The target is a plasmid stabilization protein from Pseudomonadota, possibly a single domain of it.

Target sequence: MSYRLRPQAEADIEAIALYIAEDNPSAAKRWYDDIHHRCQRIEEMPGIGIARPEVRPELRSFAVGNYLILHRQIDEGTEIVRVVHDARQWEDLL

Starting nanobody, numbered sequentially rather than by an antibody scheme: QVQLQESGGGLVQAGDSLRLSCAASGRVPRIKGMGWFRQAPGKEREFVAGILLALGITHYADFVKGRFTISRDNVKNTVYLQMNSLKPEDTAVYYCAASTRFFHPPIESRYDYWGQGTQVTVSS

This is the structural model for those sequences.
Amino acid sequence: MSYRLRPQAEADIEAIALYIAEDNPSAAKRWYDDIHHRCQRIEEMPGIGIARPEVRPELRSFAVGNYLILHRQIDEGTEIVRVVHDARQWEDLL
Amino acid sequence: QVQLQESGGGLVQAGDSLRLSCAASGRVPRIKGMGWFRQAPGKEREFVAGILLALGITHYADFVKGRFTISRDNVKNTVYLQMNSLKPEDTAVYYCAASTRFFHPPIESRYDYWGQGTQVTVSS
Repeated sequence: MSYRLRPQAEADIEAIALYIAEDNPSAAKRWYDDIHHRCQRIEEMPGIGIARPEVRPELRSFAVGNYLILHRQIDEGTEIVRVVHDARQWEDLL
Repeated sequence: QVQLQESGGGLVQAGDSLRLSCAASGRVPRIKGMGWFRQAPGKEREFVAGILLALGITHYADFVKGRFTISRDNVKNTVYLQMNSLKPEDTAVYYCAASTRFFHPPIESRYDYWGQGTQVTVSS
């Protein structure tokens, strides 16, 4: 059982992890592992994310520290759409 | 399009060390991470160690317990597995694997390319 990552979400995760690793490699590892753990939790219980119908009807968000996992349900299960900083104007990225 | 070649396997005694190498060729700049898996006769293949090449972040299976170290040589596009304090239970075929997508190293299904394997045999 696994969630799907859009290519943009994979790129988001890599960029954030690299940013953190510049100052603290151990923190980058913990964040990277935590993001994957949270994605697994969303796959198991999609309803823990907050519905965002004002942005897209199918979209949900789940906070991890200062970041949001943007996700939706598709026929095959959970799709991770983006991973973004919560202070960013991320709605424009969709 | 990525070719992986393992080397460094062999027959050793318990307590010895071995260093496995995995050289990647082909479309090497697209590799995001590499890992080592092992399969003993009659058992399922299991994760040993992995590395995210850009980040240098490493992951290890619990059974490693600090005995193995994964490292890289970015100049040669080569990943190493230093195996210290070898035990008979470490006897297996060791496979190198690579992914061209950002991924979580313990997850076997995320590896797109696999080497042929190198035999490691540890006698008591």

All structures and binding effects here are computational predictions, and none is measured experimentally.

## Round 1: position 52

The first substitution is L to N at position 52, in the binder's CDR2, where the leucine packs against target Y32. Predicted binding is reduced, and the starting design remains the running best. The variant has no reliable pose. Asparagine is close to leucine in size but polar, so it probably makes a poorer partner for the tyrosine ring.

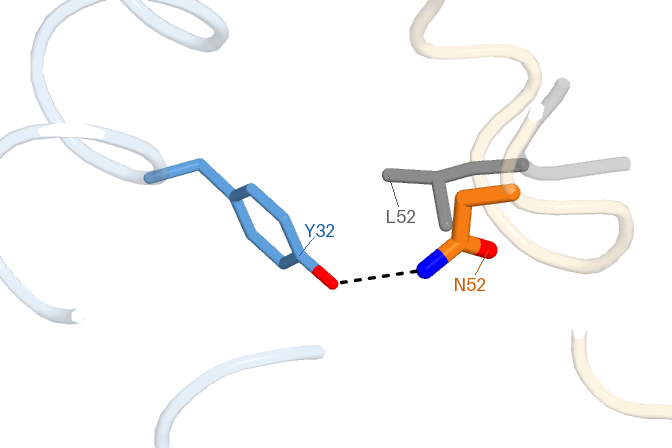
L to N at position 52 beside target Y32, with the old side chain gray, the new one orange and the target's residues blue. In every panel, a dashed line is a polar contact in that particular model; only those that persist from model to model count as bonds in the text.

## Round 2: position 101

In CDR3, the binder goes from R to N at position 101. The arginine only grazes target E10. The variant ranks lower and cannot be placed with confidence. So light a contact explains little, though a long, positive side chain may be useful near the glutamate, and asparagine has neither the reach nor the charge.

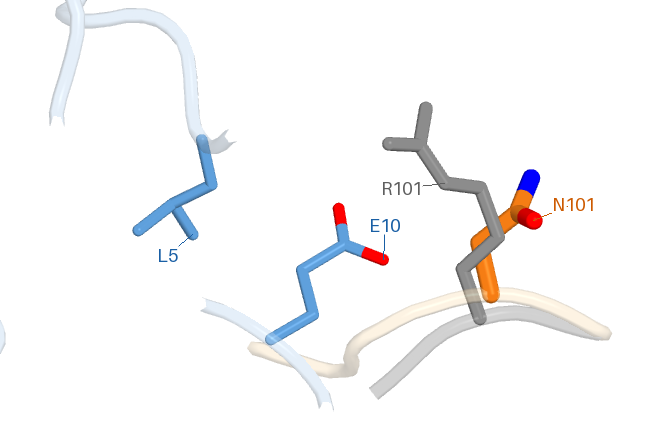
R to N at position 101, laid onto the earlier design's pose, with target L5 and E10.

## Round 3: positions 57 and 104

This round pairs I to L at position 57 with H to D at position 104. Binder I57, in CDR2, rests against target K29. Binder H104, in CDR3, packs on target Y32 and H36, hydrogen bonds to D33 and makes a backbone hydrogen bond to Y32.

Computed binding goes down, and no dependable pose emerges. An aspartate near target D33 could be repelled, but the altered branching at position 57 may also contribute.

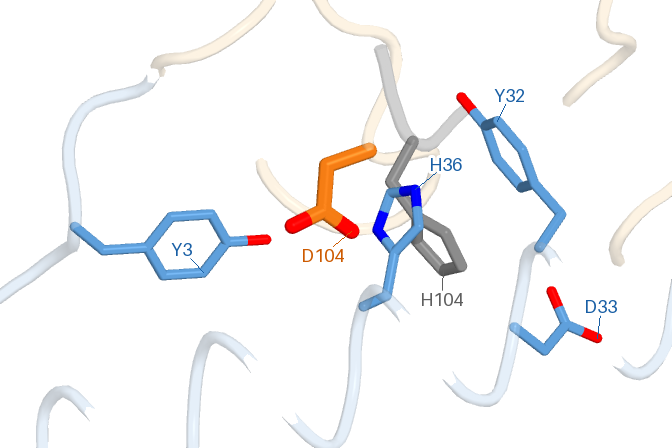
H to D at position 104, with target Y3, Y32, D33 and H36.

## Round 4: position 52

The binder's contact with target Y32 is varied again, with L to F at position 52. The calculation disfavors the change and leaves the pose uncertain. Phenylalanine keeps the position hydrophobic, so hydrophobicity alone seems insufficient. Its larger, rigid ring may not fit where leucine does.

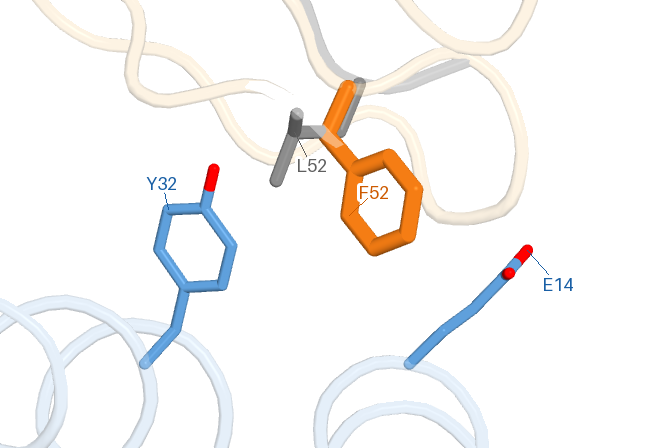
L to F at position 52, with target E14 and Y32.

## Round 5: positions 52 and 104

L to F at position 52 now comes with H to Y at position 104. Both original residues touch target Y32, and the histidine also contacts target D33 and H36. The pair is predicted to bind worse than the running best, without a trustworthy pose. F52 is already unfavorable alone, so this shows only that Y104 does not rescue it.

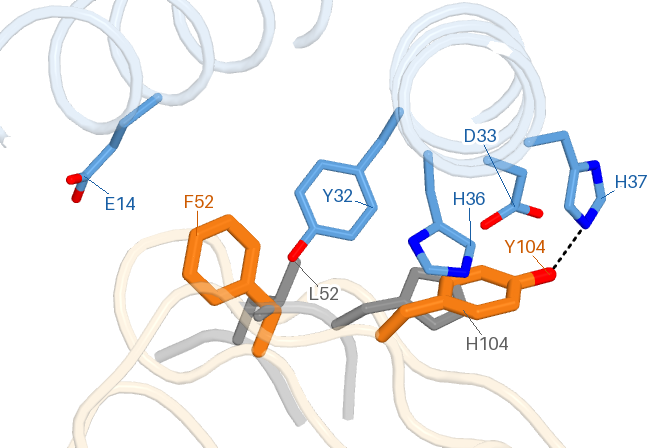
H to Y at position 104 and L to F at position 52, with target E14, Y32, D33, H36 and H37.

## Round 6: positions 52 and 101

The substitutions are L to Y at position 52, which packs on target Y32, and R to K at position 101, which brushes target E10. This design ranks lower, and its placement is unresolved. Lysine preserves the positive charge, while tyrosine brings bulk much like phenylalanine's. Crowding at position 52 is plausible, although the two effects cannot be separated.

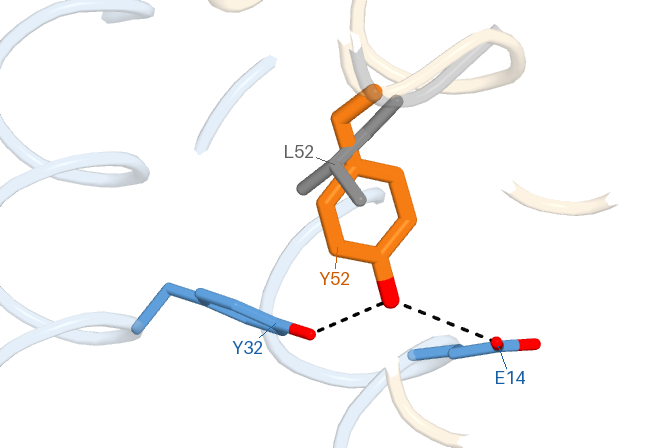
L to Y at position 52, with target E14 and Y32.

## Round 7: position 103

Next is F to E at position 103, a CDR3 residue of the binder that makes a backbone hydrogen bond to target Y32. Predicted binding is reduced, with no convincing pose. Losing a side chain need not break a backbone bond, so that contact does not explain the result. The ring may support the loop's shape or cover nonpolar surface in a way that glutamate cannot.

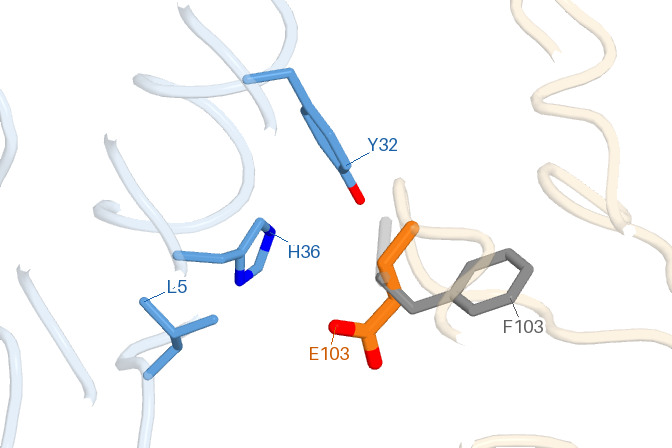
F to E at position 103, laid onto the earlier design's pose, with target L5, Y32 and H36.

## Round 8: position 59

In CDR2, H to L at position 59 replaces a histidine that hydrogen bonds to target D33. Computed binding goes down, and the variant has no well-defined pose. Leucine's side chain cannot form that bond, and in this design it may leave the aspartate poorly compensated.

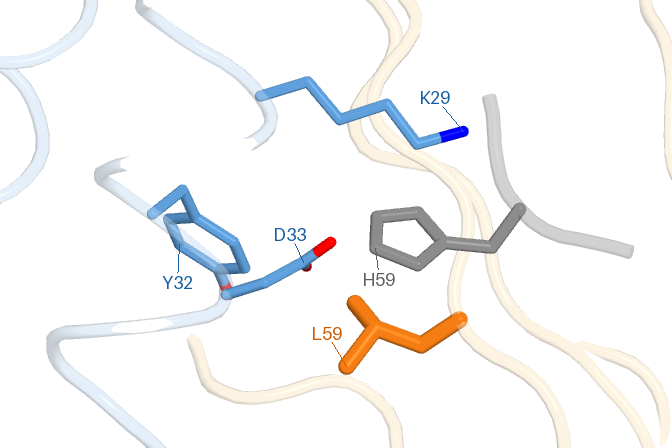
H to L at position 59, with target K29, Y32 and D33.

## Round 9: position 102

The binder's CDR3 receives F to D at position 102. The phenylalanine lies against target I13, E14 and Y32. The variant is predicted to bind worse and is not confidently placed. Aspartate likely gives up the broad nonpolar contact while bringing negative charge toward target E10 and E14.

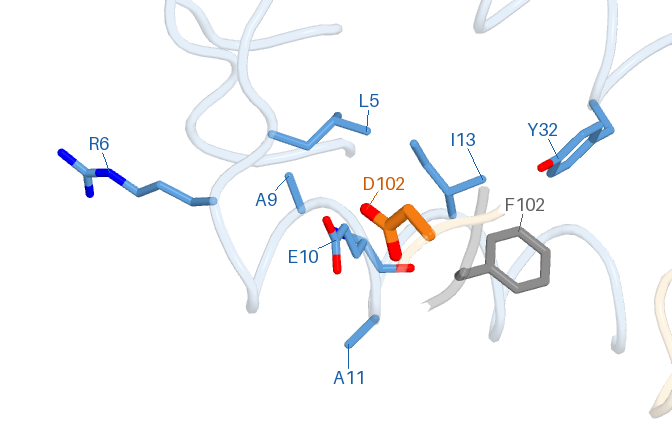
F to D at position 102, laid onto the earlier design's pose, with target residues including L5, E10, I13 and Y32.

## Round 10: position 104

H to L at position 104 replaces the binder histidine that packs on target Y32 and H36 and hydrogen bonds to D33 and, through backbone, to Y32. Predicted binding is improved, and this design becomes the running best.

The leucine itself makes only a faint contact with target Y32. Elsewhere, binder K32 gains packing on target E14, I57 on Y32 and F102 on A17. The hydrogen bond from binder H59 to target D33 disappears, as does the backbone bond between F103 and Y32. The benefit therefore looks indirect: the binder may settle differently, trading polar contacts for packing.

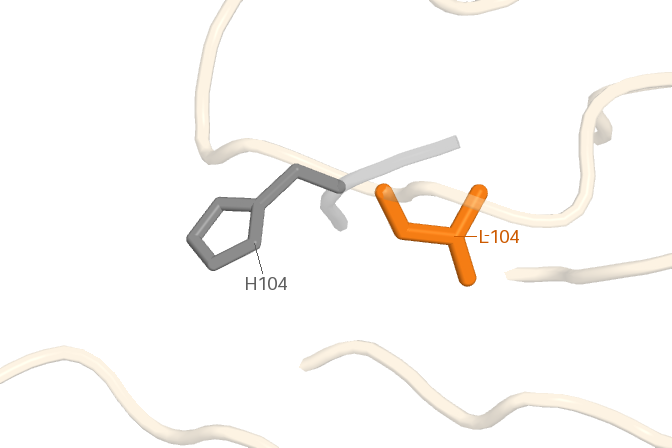
H to L at position 104, with the old binder laid onto the new pose and no target residue near enough to be drawn.

## Round 11: positions 101 and 103

On the L104 background, the substitutions are R to H at position 101 and F to T at position 103. Binder R101 now forms a salt bridge with target E10, and F103 packs on target Y3, L5, E10 and H36.

The design ranks far lower and has no reliable pose. Histidine is short and mostly neutral, and threonine covers much less surface than phenylalanine. Either change, or both, could account for the drop.

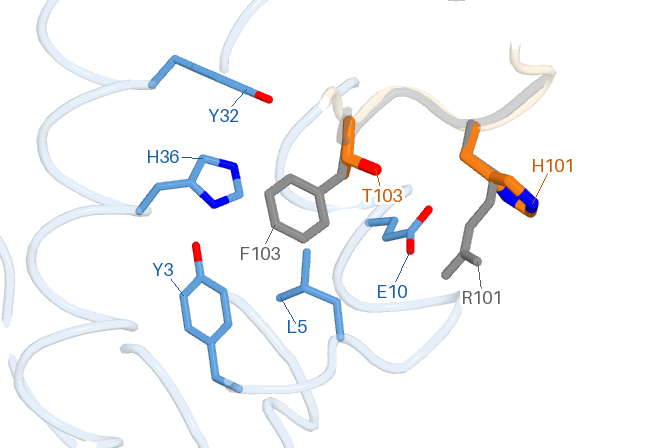
F to T at position 103 and R to H at position 101, laid onto the earlier design's pose, with target Y3, L5, E10, Y32 and H36.

## Round 12: position 103

F to L at position 103 puts an aliphatic side chain in place of the ring that touches target Y3, L5, E10 and H36. The calculation disfavors it.

Leucine still packs on target Y3, L5 and H36, and touches Y32 instead of E10. Binder H59 regains its hydrogen bond to target D33, while binder T58 and L104 gain backbone bonds to target K29 and Y32, respectively. These additions do not explain the lower rank. Perhaps a broad ring fills this patch better than any of the replacements tried.

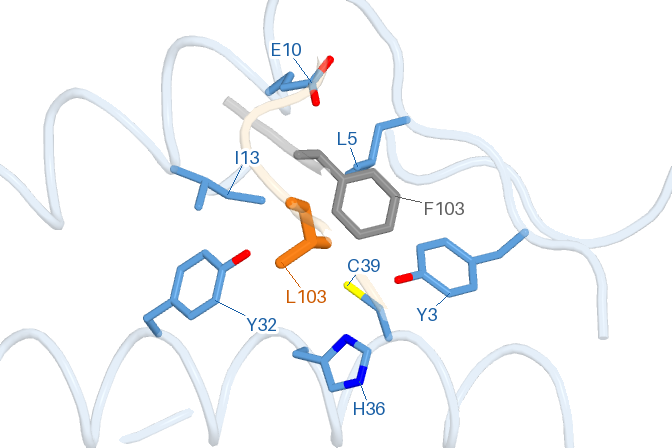
F to L at position 103, with target residues including Y3, L5, E10, Y32 and H36.

## Round 13: positions 57 and 101

Here I to K at position 57 accompanies R to N at position 101. The binder's isoleucine packs on target K29 and Y32, and its arginine pairs with target E10. Computed binding goes down sharply, and the pose is uncertain. Asparagine cannot keep the salt bridge and was unfavorable alone in round 2. Lysine may add repulsion from target K29, though its share is unknown.

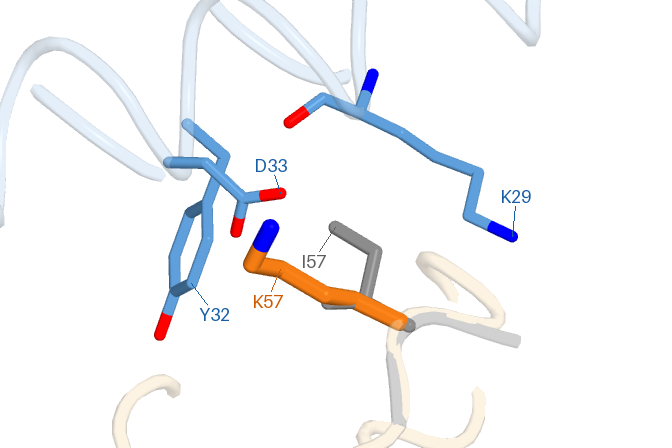
I to K at position 57, laid onto the earlier design's pose, with target K29, Y32 and D33.

## Round 14: position 52

L to F at position 52 returns, now on the L104 background, where binder L52 still packs on target Y32. The variant is predicted to bind much worse, with no credible pose. The same substitution is unfavorable in both backgrounds, which supports the idea of limited room beside the tyrosine.

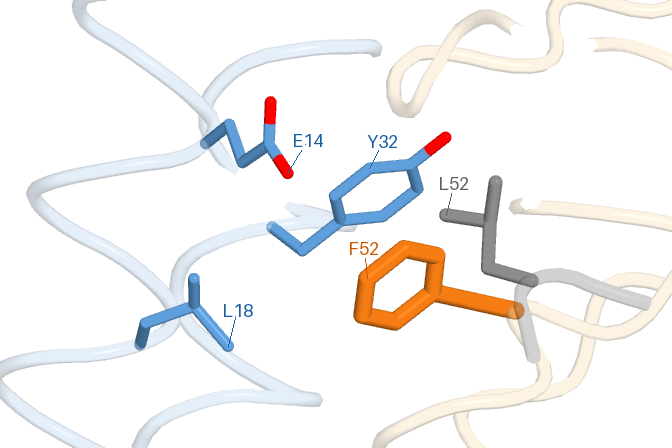
L to F at position 52, with target E14, L18 and Y32.

## Round 15: position 55

In CDR2, L to V at position 55 shortens a side chain that lies on target A17 and L18. The calculation favors it, and V55 joins L104 in the running best.

Valine keeps those contacts and adds target A21. Binder T58 gains a backbone hydrogen bond to target K29 and H59 bonds to D33, while binder F102 loses a backbone bond to Y32. A compact hydrophobic group may let CDR2 sit more snugly against the helix. The new hydrogen bonds also appeared in the lower-ranked round 12 variant, so they are not enough alone.

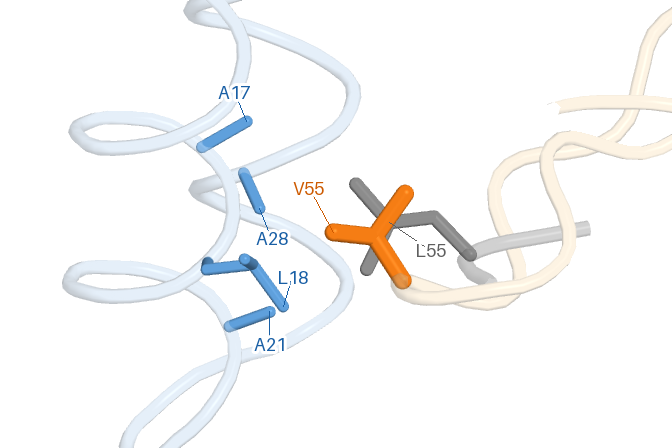
L to V at position 55, with target A17, L18, A21 and A28.

## Round 16: positions 54 and 57

The CDR2 substitutions are A to S at position 54 and I to F at position 57. Binder A54 is in marginal contact with target L18, and I57 packs on target A28, K29 and Y32. The design ranks higher, and both are carried forward.

The serine hydrogen bonds to target E14, and the phenylalanine keeps isoleucine's partners while reaching A17. Binder R101 gains a hydrogen bond to the backbone of target L5. Binder K32 loses its packing on target E14, and the T58 and H59 bonds disappear. A hydroxyl suits the glutamate and a larger ring plausibly covers more helical surface, but neither substitution is tested alone.

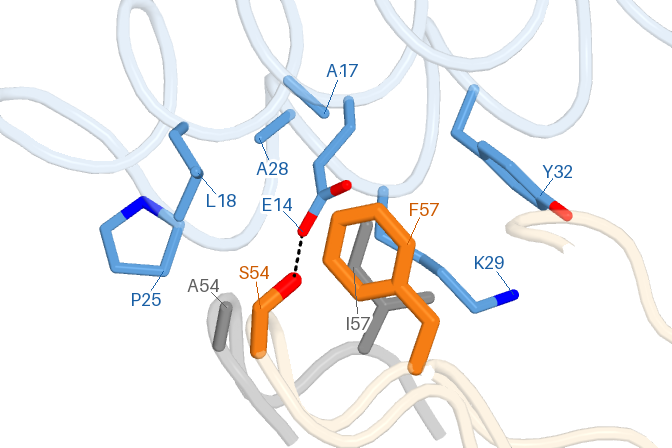
I to F at position 57 and A to S at position 54, with target residues including E14, A17, A28, K29 and Y32.

## The resulting design

The best design overall carries S54, V55, F57 and L104. It ranks far higher than the start in predicted binding, and its modelled interface is moderately confident.

Final sequence: QVQLQESGGGLVQAGDSLRLSCAASGRVPRIKGMGWFRQAPGKEREFVAGILLSVGFTHYADFVKGRFTISRDNVKNTVYLQMNSLKPEDTAVYYCAASTRFFLPPIESRYDYWGQGTQVTVSS

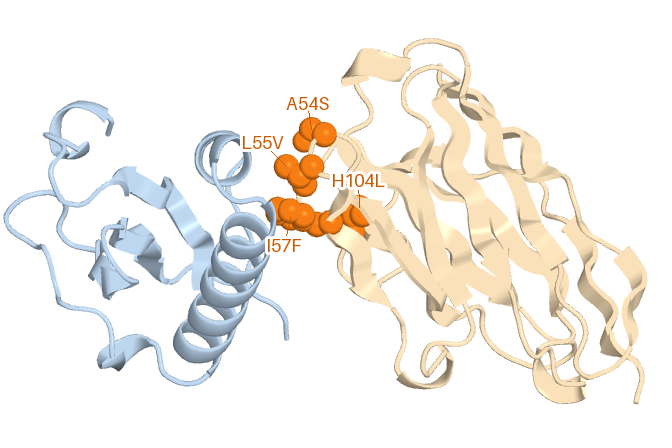
The whole final complex, with the target pale blue, the binder pale orange and the side chains that differ from the start as orange spheres.

## What the predictions favor

The predictions favor hydrophobic packing around target Y32. Binder L52 touches it directly, F102 also covers target I13 and E14, and F57 extends to A17, A28 and K29. Binder F103 lies on target Y3, L5 and H36, where its ring is preferred even to leucine. At position 55, valine is favored over leucine beside target L18. Leucine is favored over histidine at 104, apparently indirectly.

The target's glutamates take positive or hydrogen-bonding partners. Binder R101 forms a salt bridge with target E10, and binder K32, in CDR1 and never varied, forms one with E14. Binder S54 also bonds to E14, although S54 and F57 are supported only as a pair.

The calculations argue against asparagine or aromatic bulk at binder position 52, acidic residues at 102 and 103, and losing the arginine at 101. Leucine at 59 is disfavored in the starting design, though the final design does without that position's bond to target D33. Extra hydrogen bonds alone do not assure better predicted binding here, and well-fitted hydrophobic side chains appear to matter more.